Engineer: The target is the REDY-like protein HapK from Bacillaceae: MIYKAYFLFNLASGKTVEEYEKWSIEVNHPAAGRVESIQEFHDYKTVATLDGSMPAYQIIEEILISDVEKYKKDITAPEMAGFSEEWGSWVSDWICILTERVA

The starting minibinder is: SKAETMLELLERVLPLIENHGKRQNAYIVKRLLQGDLEREPLSDEEREAVKAKLAKVDEAVEKAKQ

Analyst: All structures and outcomes here are predictions, and none has been tested by experiment.

Engineer: The first mutant changes the binder's leucine 32 to histidine and aspartate 36 to glutamate, both in helix 2. What do the original residues touch?

Analyst: Leu32 rests against the target's Tyr71, Lys72 and Leu98, while Asp36 forms a salt bridge with Lys72 near the like-charged Glu69. The pair is computed to be strongly unfavorable, with no reliable placement on the target. A polar histidine may suit that greasy patch poorly, though glutamate could share the blame.

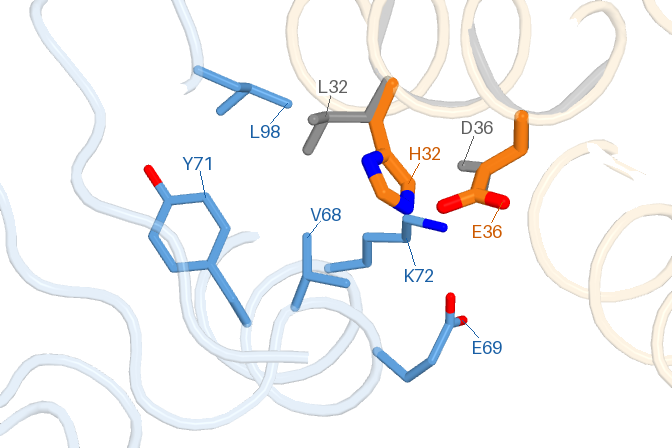
Leucine 32 to histidine and aspartate 36 to glutamate, overlaid on the earlier pose, with old side chains gray, new ones orange and target residues, including Tyr71, Lys72 and Leu98, blue. Each close-up shows one of several predicted models, with close polar atoms joined by dashes; the text counts only contacts that most of the models share.

Engineer: What about leucine 9 to tryptophan, in helix 1?

Analyst: Leu9 touches the target's Lys72. The mutation is computed to be favorable and becomes the reference. Trp9 reaches both Lys72 and Lys73, and covering the hydrocarbon stems of both lysines may outweigh the contacts lost by the binder's Val29, Leu32 and Leu33.

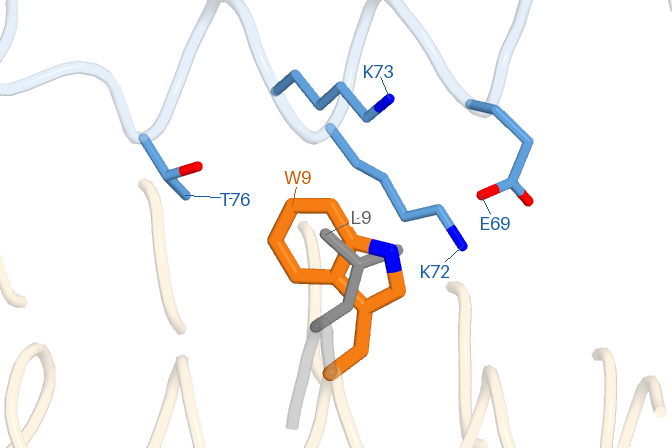
Leucine 9 to tryptophan, beside the target's Lys72 and Lys73.

Engineer: And arginine 31 to valine, in helix 2?

Analyst: Arg31 lies along the target's Trp94 and hydrogen-bonds to its backbone. Valine is computed to be unfavorable, so Arg31 stays. Val31 touches the target's Leu98 instead, and the binder shifts, losing contacts that include a hydrogen bond to Ser84. A short, branched side chain probably covers Trp94 poorly and is less comfortable in a helix.

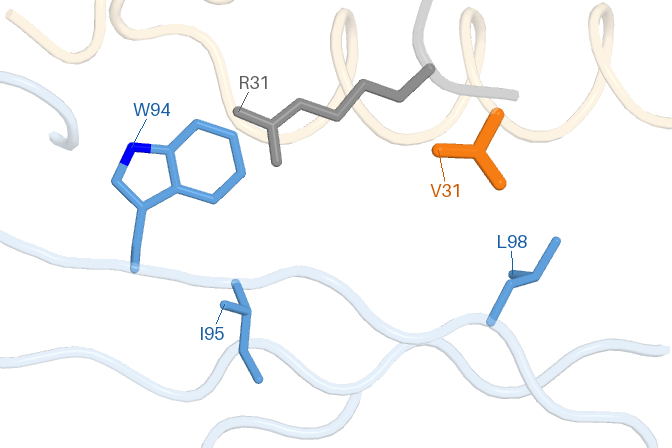
Arginine 31 to valine, with the target's Trp94, Ile95 and Leu98.

Engineer: Suppose we combine arginine 23 to asparagine with alanine 52 to lysine.

Analyst: Arg23, in the loop before helix 2, only grazes the target's Ser84, and Ala52 in helix 3 has no lasting contact. Together the mutations are computed to be favorable, and both enter the reference. Neither new residue holds on to the target, but the binder shifts, and its Asp36 gains a salt bridge with Lys72. The contacts don't reveal which mutation helps.

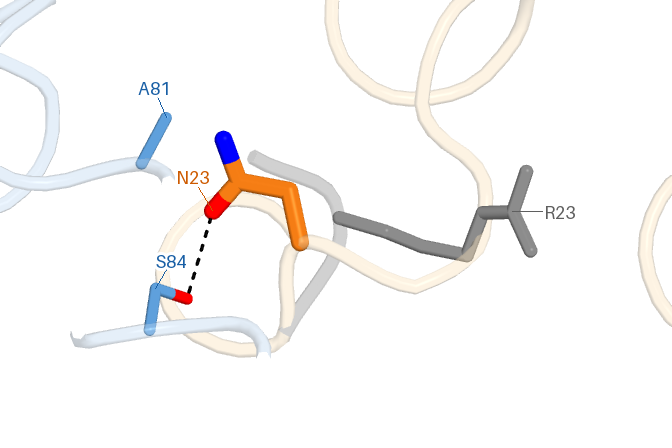
Arginine 23 to asparagine, near the target's Ala81 and Ser84.

Engineer: How does leucine 54 to phenylalanine fare, also in helix 3?

Analyst: Leu54 makes no stable contact with the target. The mutation is computed to be highly unfavorable, leaving no trustworthy pose, and is dropped. Interface contacts can't explain this; perhaps the larger ring disrupts the binder's own helical packing.

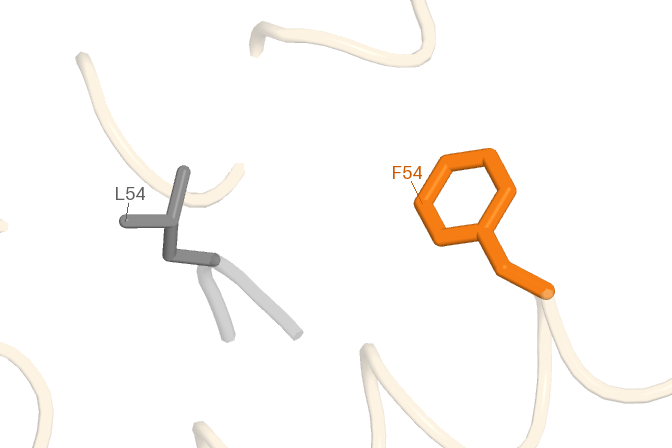
Leucine 54 to phenylalanine, overlaid on the earlier pose, with no target residue close enough to show.

Engineer: Take lysine 22 to arginine, in the loop, with arginine 31 to valine.

Analyst: In the current reference, Lys22 brushes the target's Glu85 and Arg31 has no consistent partner. This mutant is computed to be strongly unfavorable. Arg22 hydrogen-bonds to the backbone of the target's Gly88 and Val91, and Val31 again meets Leu98, so new contacts alone guarantee nothing. Valine is suspect from its earlier showing, but the share of Arg22 is unknown.

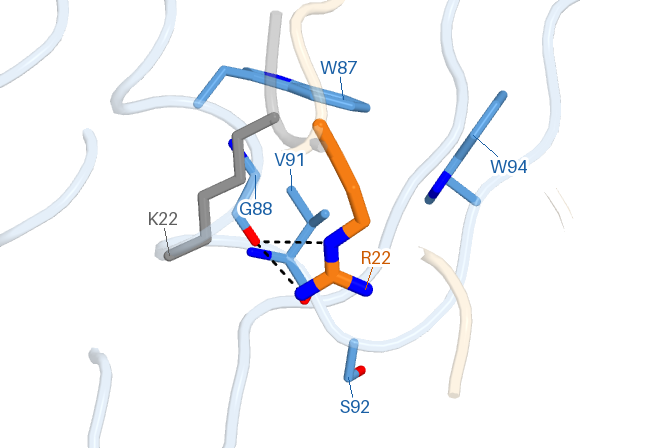
Lysine 22 to arginine, with the old binder overlaid on the new pose, near the target's Gly88 and Val91.

Engineer: What happens with leucine 32 to phenylalanine?

Analyst: Leu32 currently sits against the target's Tyr71 and Lys72. The swap is computed to be neutral, and the reference keeps leucine. The binder shifts and Phe32 also reaches the target's Val68 and Leu98. This patch seems to accept a larger hydrophobic group without rewarding it.

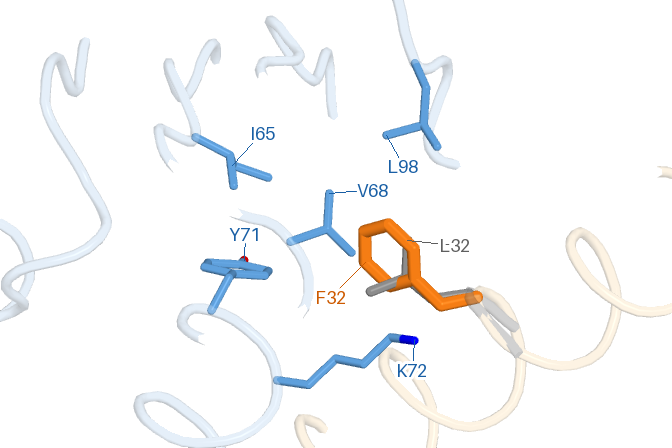
Leucine 32 to phenylalanine, among the target's Val68, Tyr71, Lys72 and Leu98.

Engineer: How about arginine 12 to leucine in helix 1, plus glutamine 24 to leucine in helix 2?

Analyst: Arg12 skims the target's Thr76 and Ala77, and Gln24 leans on Trp87. The result is computed to be unfavorable, so neither is kept. In a shifted pose, Leu12 hardly meets Thr76, while Leu24 touches Trp87, Gly88, Val91 and Trp94 and bonds to Ser84 through its backbone. These richer contacts don't explain the setback, though Leu12 gives up any chance of side-chain hydrogen bonding.

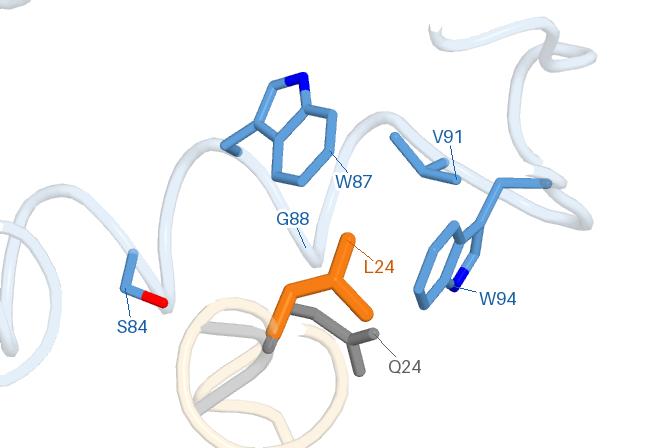
Glutamine 24 to leucine, with the target's Ser84, Trp87, Gly88, Val91 and Trp94.

Engineer: And glutamine 24 to glutamate with leucine 32 to valine?

Analyst: The original residues touch the target's Trp87 and its Tyr71 and Lys72, respectively. This combination is computed to be very unfavorable and is set aside. Glu24 contacts the target's Phe7 and Trp87 and hydrogen-bonds to its Asn28, but lies near the negative Glu61. Val32 trades its partners for Val68 and Leu98. Charge repulsion and a side chain too short at 32 could both contribute.

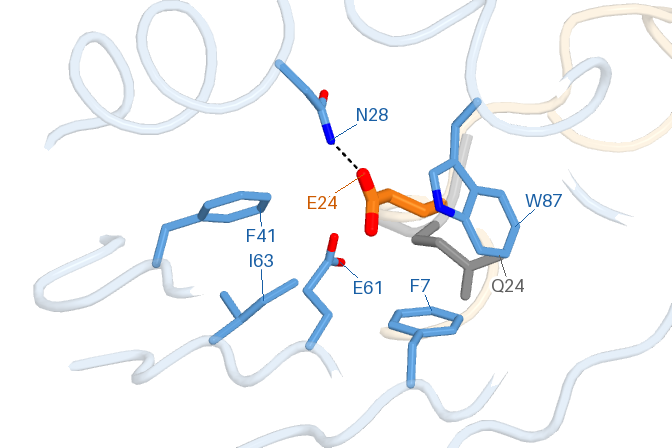
Glutamine 24 to glutamate, with the old binder overlaid on the new pose, near the target's Phe7, Asn28, Glu61 and Trp87.

Engineer: What do valine 29 to proline and leucine 32 to serine do?

Analyst: Val29, in helix 2, nestles against the target's Lys72 and Ile75, beside Leu32 on Tyr71 and Lys72. The mutations are computed to be strongly unfavorable, and no dependable pose emerges. Proline tends to break helices and serine removes hydrophobic bulk, so either might be responsible.

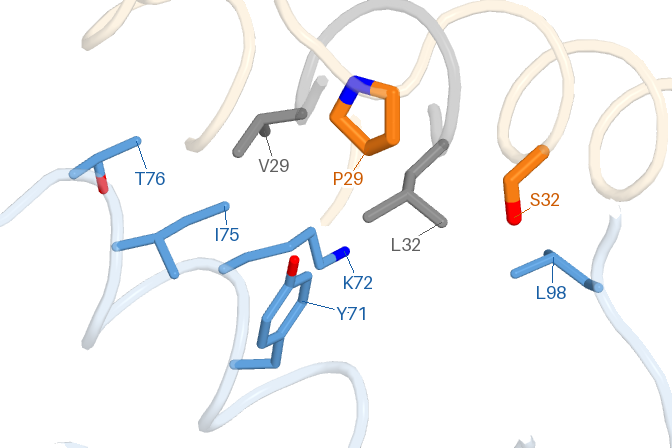
Valine 29 to proline and leucine 32 to serine, overlaid on the earlier pose, with the target's Tyr71, Lys72 and Ile75.

Engineer: Consider glutamine 24 to glycine with valine 29 to isoleucine.

Analyst: Gln24 meets the target's Trp87, and Val29 meets Lys72 and Ile75. The pair is computed to be unfavorable by a wide margin, so the reference stands. Gly24 bonds to Ser84 through its backbone but leaves Trp87, while Ile29 adds Thr76. The binder moves and its Asp36 loses the salt bridge. Glycine may loosen the start of helix 2, or isoleucine may nudge the helix out of place.

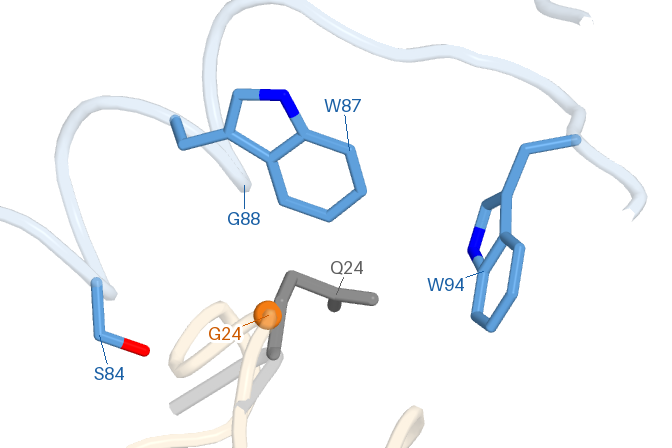
Glutamine 24 to glycine, near the target's Ser84 and Trp87.

Engineer: What of tryptophan 9 to methionine with glutamine 24 to alanine?

Analyst: Trp9 covers the target's Lys72 and Lys73, and Gln24 touches Trp87. This mutant is computed to be favorable and takes over as the reference. Met9 keeps both lysines, and Ala24 keeps Trp87 while adding a backbone hydrogen bond to Ser84. As the pose shifts, the binder's Arg12 bonds to the Lys73 backbone and its Ile28 reaches Trp87. A small, helix-friendly alanine and a flexible methionine may allow closer seating, but their effects can't be separated.

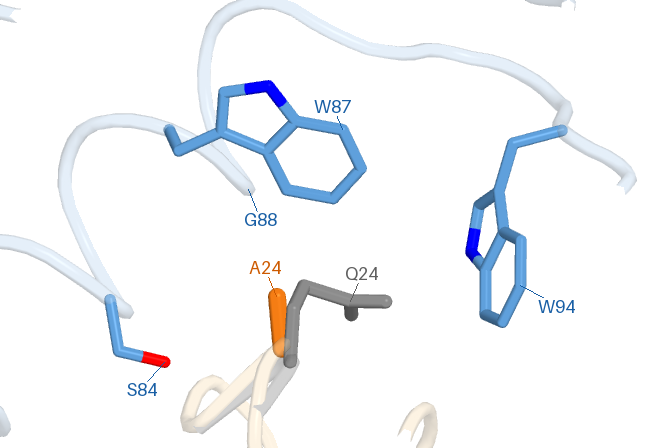
Glutamine 24 to alanine, with the target's Ser84, Trp87, Gly88 and Trp94.

Engineer: How does lysine 22 to histidine compare?

Analyst: Lys22 now lies against the target's Glu85. Histidine is computed to be strongly unfavorable, so lysine remains. His22 finds no lasting partner. Being shorter and mostly uncharged, it probably cannot replace lysine beside that acidic residue.

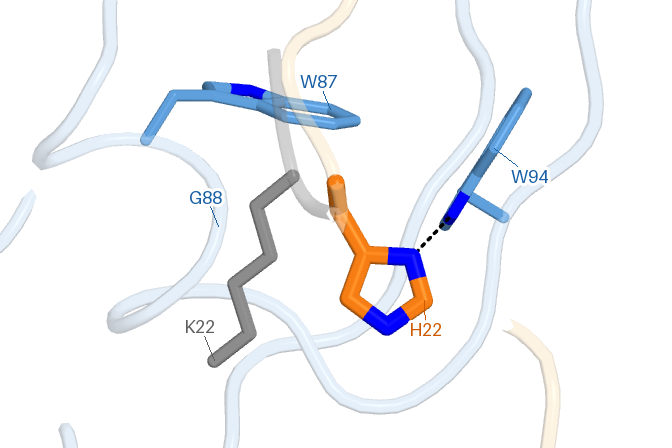
Lysine 22 to histidine, with the old binder overlaid on the new pose, near the target's Trp87, Gly88 and Trp94.

Engineer: And leucine 32 to phenylalanine on this reference?

Analyst: Here Leu32 contacts the target's Tyr71, Lys72 and Leu98. The mutation is again computed to be neutral and isn't adopted. Phe32 adds Val68, while the binder's Leu33 loses Lys72, so the changes may simply offset each other.

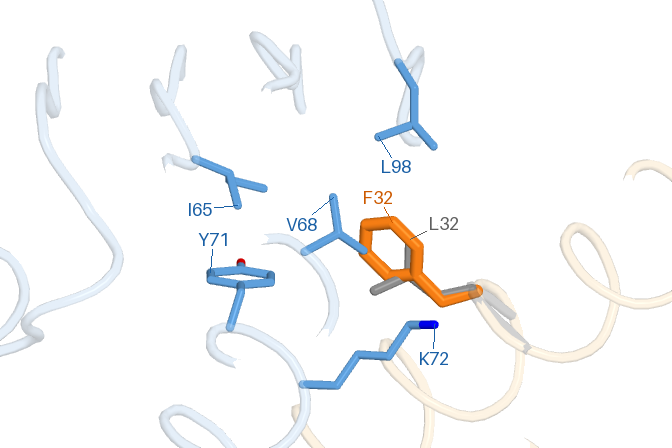
Leucine 32 to phenylalanine, beside the target's Val68, Tyr71, Lys72 and Leu98.

Engineer: What about arginine 31 to tryptophan with arginine 39 to tyrosine, both in helix 2?

Analyst: Arg31 once more lies along the target's Trp94 and bonds to its backbone, while Arg39 only just reaches Tyr3 and Leu98. The mutant is computed to be highly unfavorable, and both arginines stay. Trp31 touches Trp94 without the hydrogen bond, and Tyr39 holds no contact. The binder's Ile28 loses Trp87 and its Leu32 loses Leu98, suggesting that the new rings disturb neighboring packing.

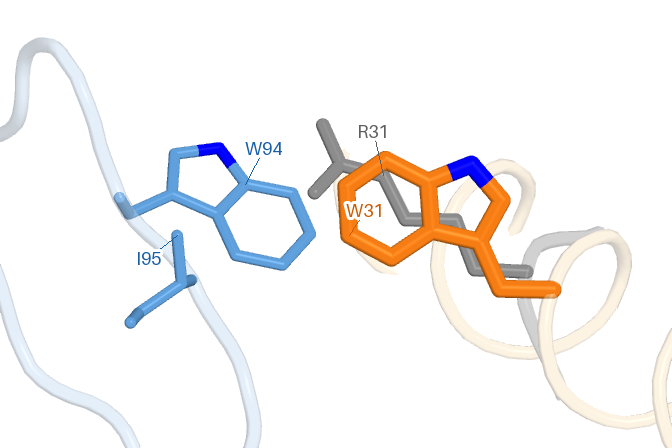
Arginine 31 to tryptophan, with the target's Trp94 and Ile95.

Engineer: Suppose we pair methionine 9 to tyrosine with asparagine 23 to leucine.

Analyst: Met9 spans the target's Lys72 and Lys73, and Asn23 now hydrogen-bonds to Ser84. The change is computed to be strongly unfavorable, without a credible pose, and is discarded. Position 9 has already accepted a large ring, so I suspect Leu23, which cannot make that side-chain bond, though neither mutation is isolated.

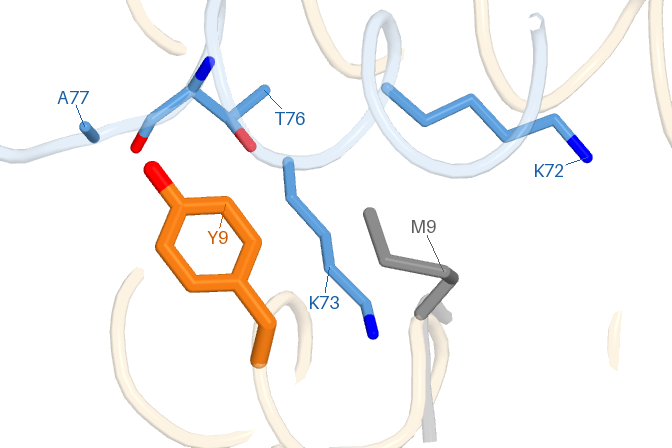
Methionine 9 to tyrosine, overlaid on the earlier pose, near the target's Lys72 and Lys73.

Engineer: And arginine 12 to tyrosine with leucine 32 to phenylalanine?

Analyst: Arg12 hydrogen-bonds to the target's Thr76 and the Lys73 backbone, and Leu32 touches Tyr71, Lys72 and Leu98. The outcome is computed to be neutral, leaving the reference unchanged. Tyr12 rests on Thr76 and bonds to its backbone, and Phe32 behaves as before. Since phenylalanine alone is neutral, tyrosine looks like a fair substitute for arginine.

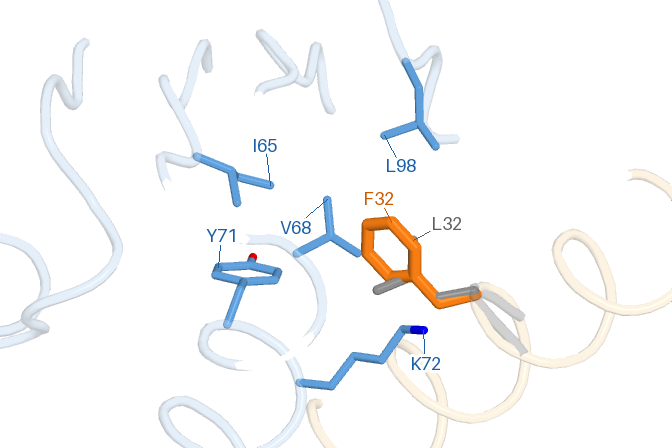
Leucine 32 to phenylalanine, with the target's Val68, Tyr71, Lys72 and Leu98.

Engineer: What if arginine 12 to tyrosine accompanies arginine 31 to glutamine?

Analyst: Arg12 bonds to the target's Lys73 and Thr76, and Arg31 to Trp94, which it also lies against. This pair is computed to be neutral too, and isn't carried forward. Tyr12 repeats its Thr76 contacts, and the binder's Leu32 gains Val68. Gln31 stays against Trp94 without the hydrogen bond, so a long, slender side chain may matter more than the bond itself.

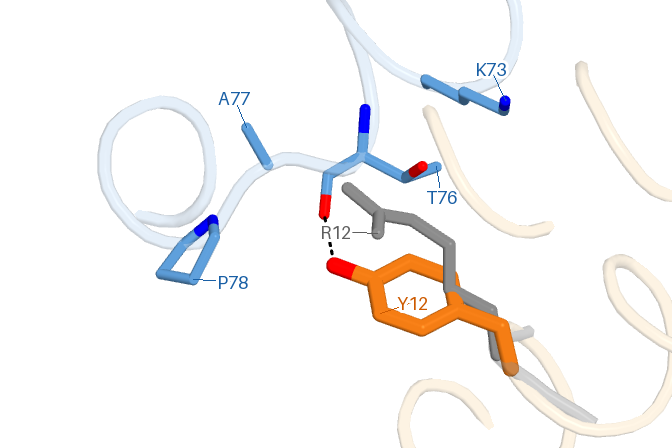
Arginine 12 to tyrosine, near the target's Lys73, Thr76 and Ala77.

Engineer: Which design comes out best overall?

Analyst: The one carrying leucine 9 to methionine, arginine 23 to asparagine, glutamine 24 to alanine and alanine 52 to lysine. It is computed to be far more favorable than the start, with a confidently predicted interface.

Its sequence is: SKAETMLEMLERVLPLIENHGKNANAYIVKRLLQGDLEREPLSDEEREAVKKKLAKVDEAVEKAKQ

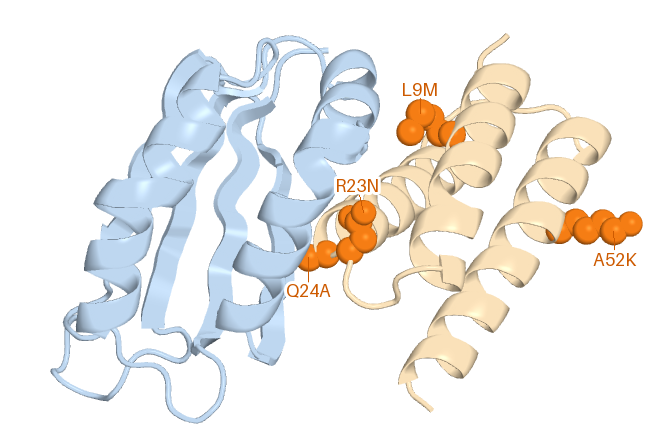
The final complex, with the target pale blue, the binder pale orange and side chains that differ from the start as orange spheres.

Engineer: So what does HapK want from a binder?

Analyst: The predictions favor a hydrophobic face on helix 2. The binder's Ile28 meets the target's Phe7, Ile75, Trp87 and Trp94, Val29 meets Lys72, Ile75 and Thr76, and leucine or phenylalanine at 32 covers Tyr71, Lys72 and Leu98. They also favor methionine or tryptophan at 9, across the target's Lys72 and Lys73, and, less certainly, alanine at 24 against Trp87.

Polar contacts surround that face: binder Lys22 beside the target's Glu85, Asn23 and Asn25 bonding to Ser84, and Asp36 pairing with Lys72. Arginine or tyrosine suits 12, against Thr76, and arginine or glutamine suits 31, along Trp94.

The predictions disfavor histidine at 22, valine at 31 and phenylalanine at 54. On the weaker evidence of paired mutations, they also argue against small or polar residues at 32, glycine or glutamate at 24, proline at 29, leucine at 23 and tryptophan at 31.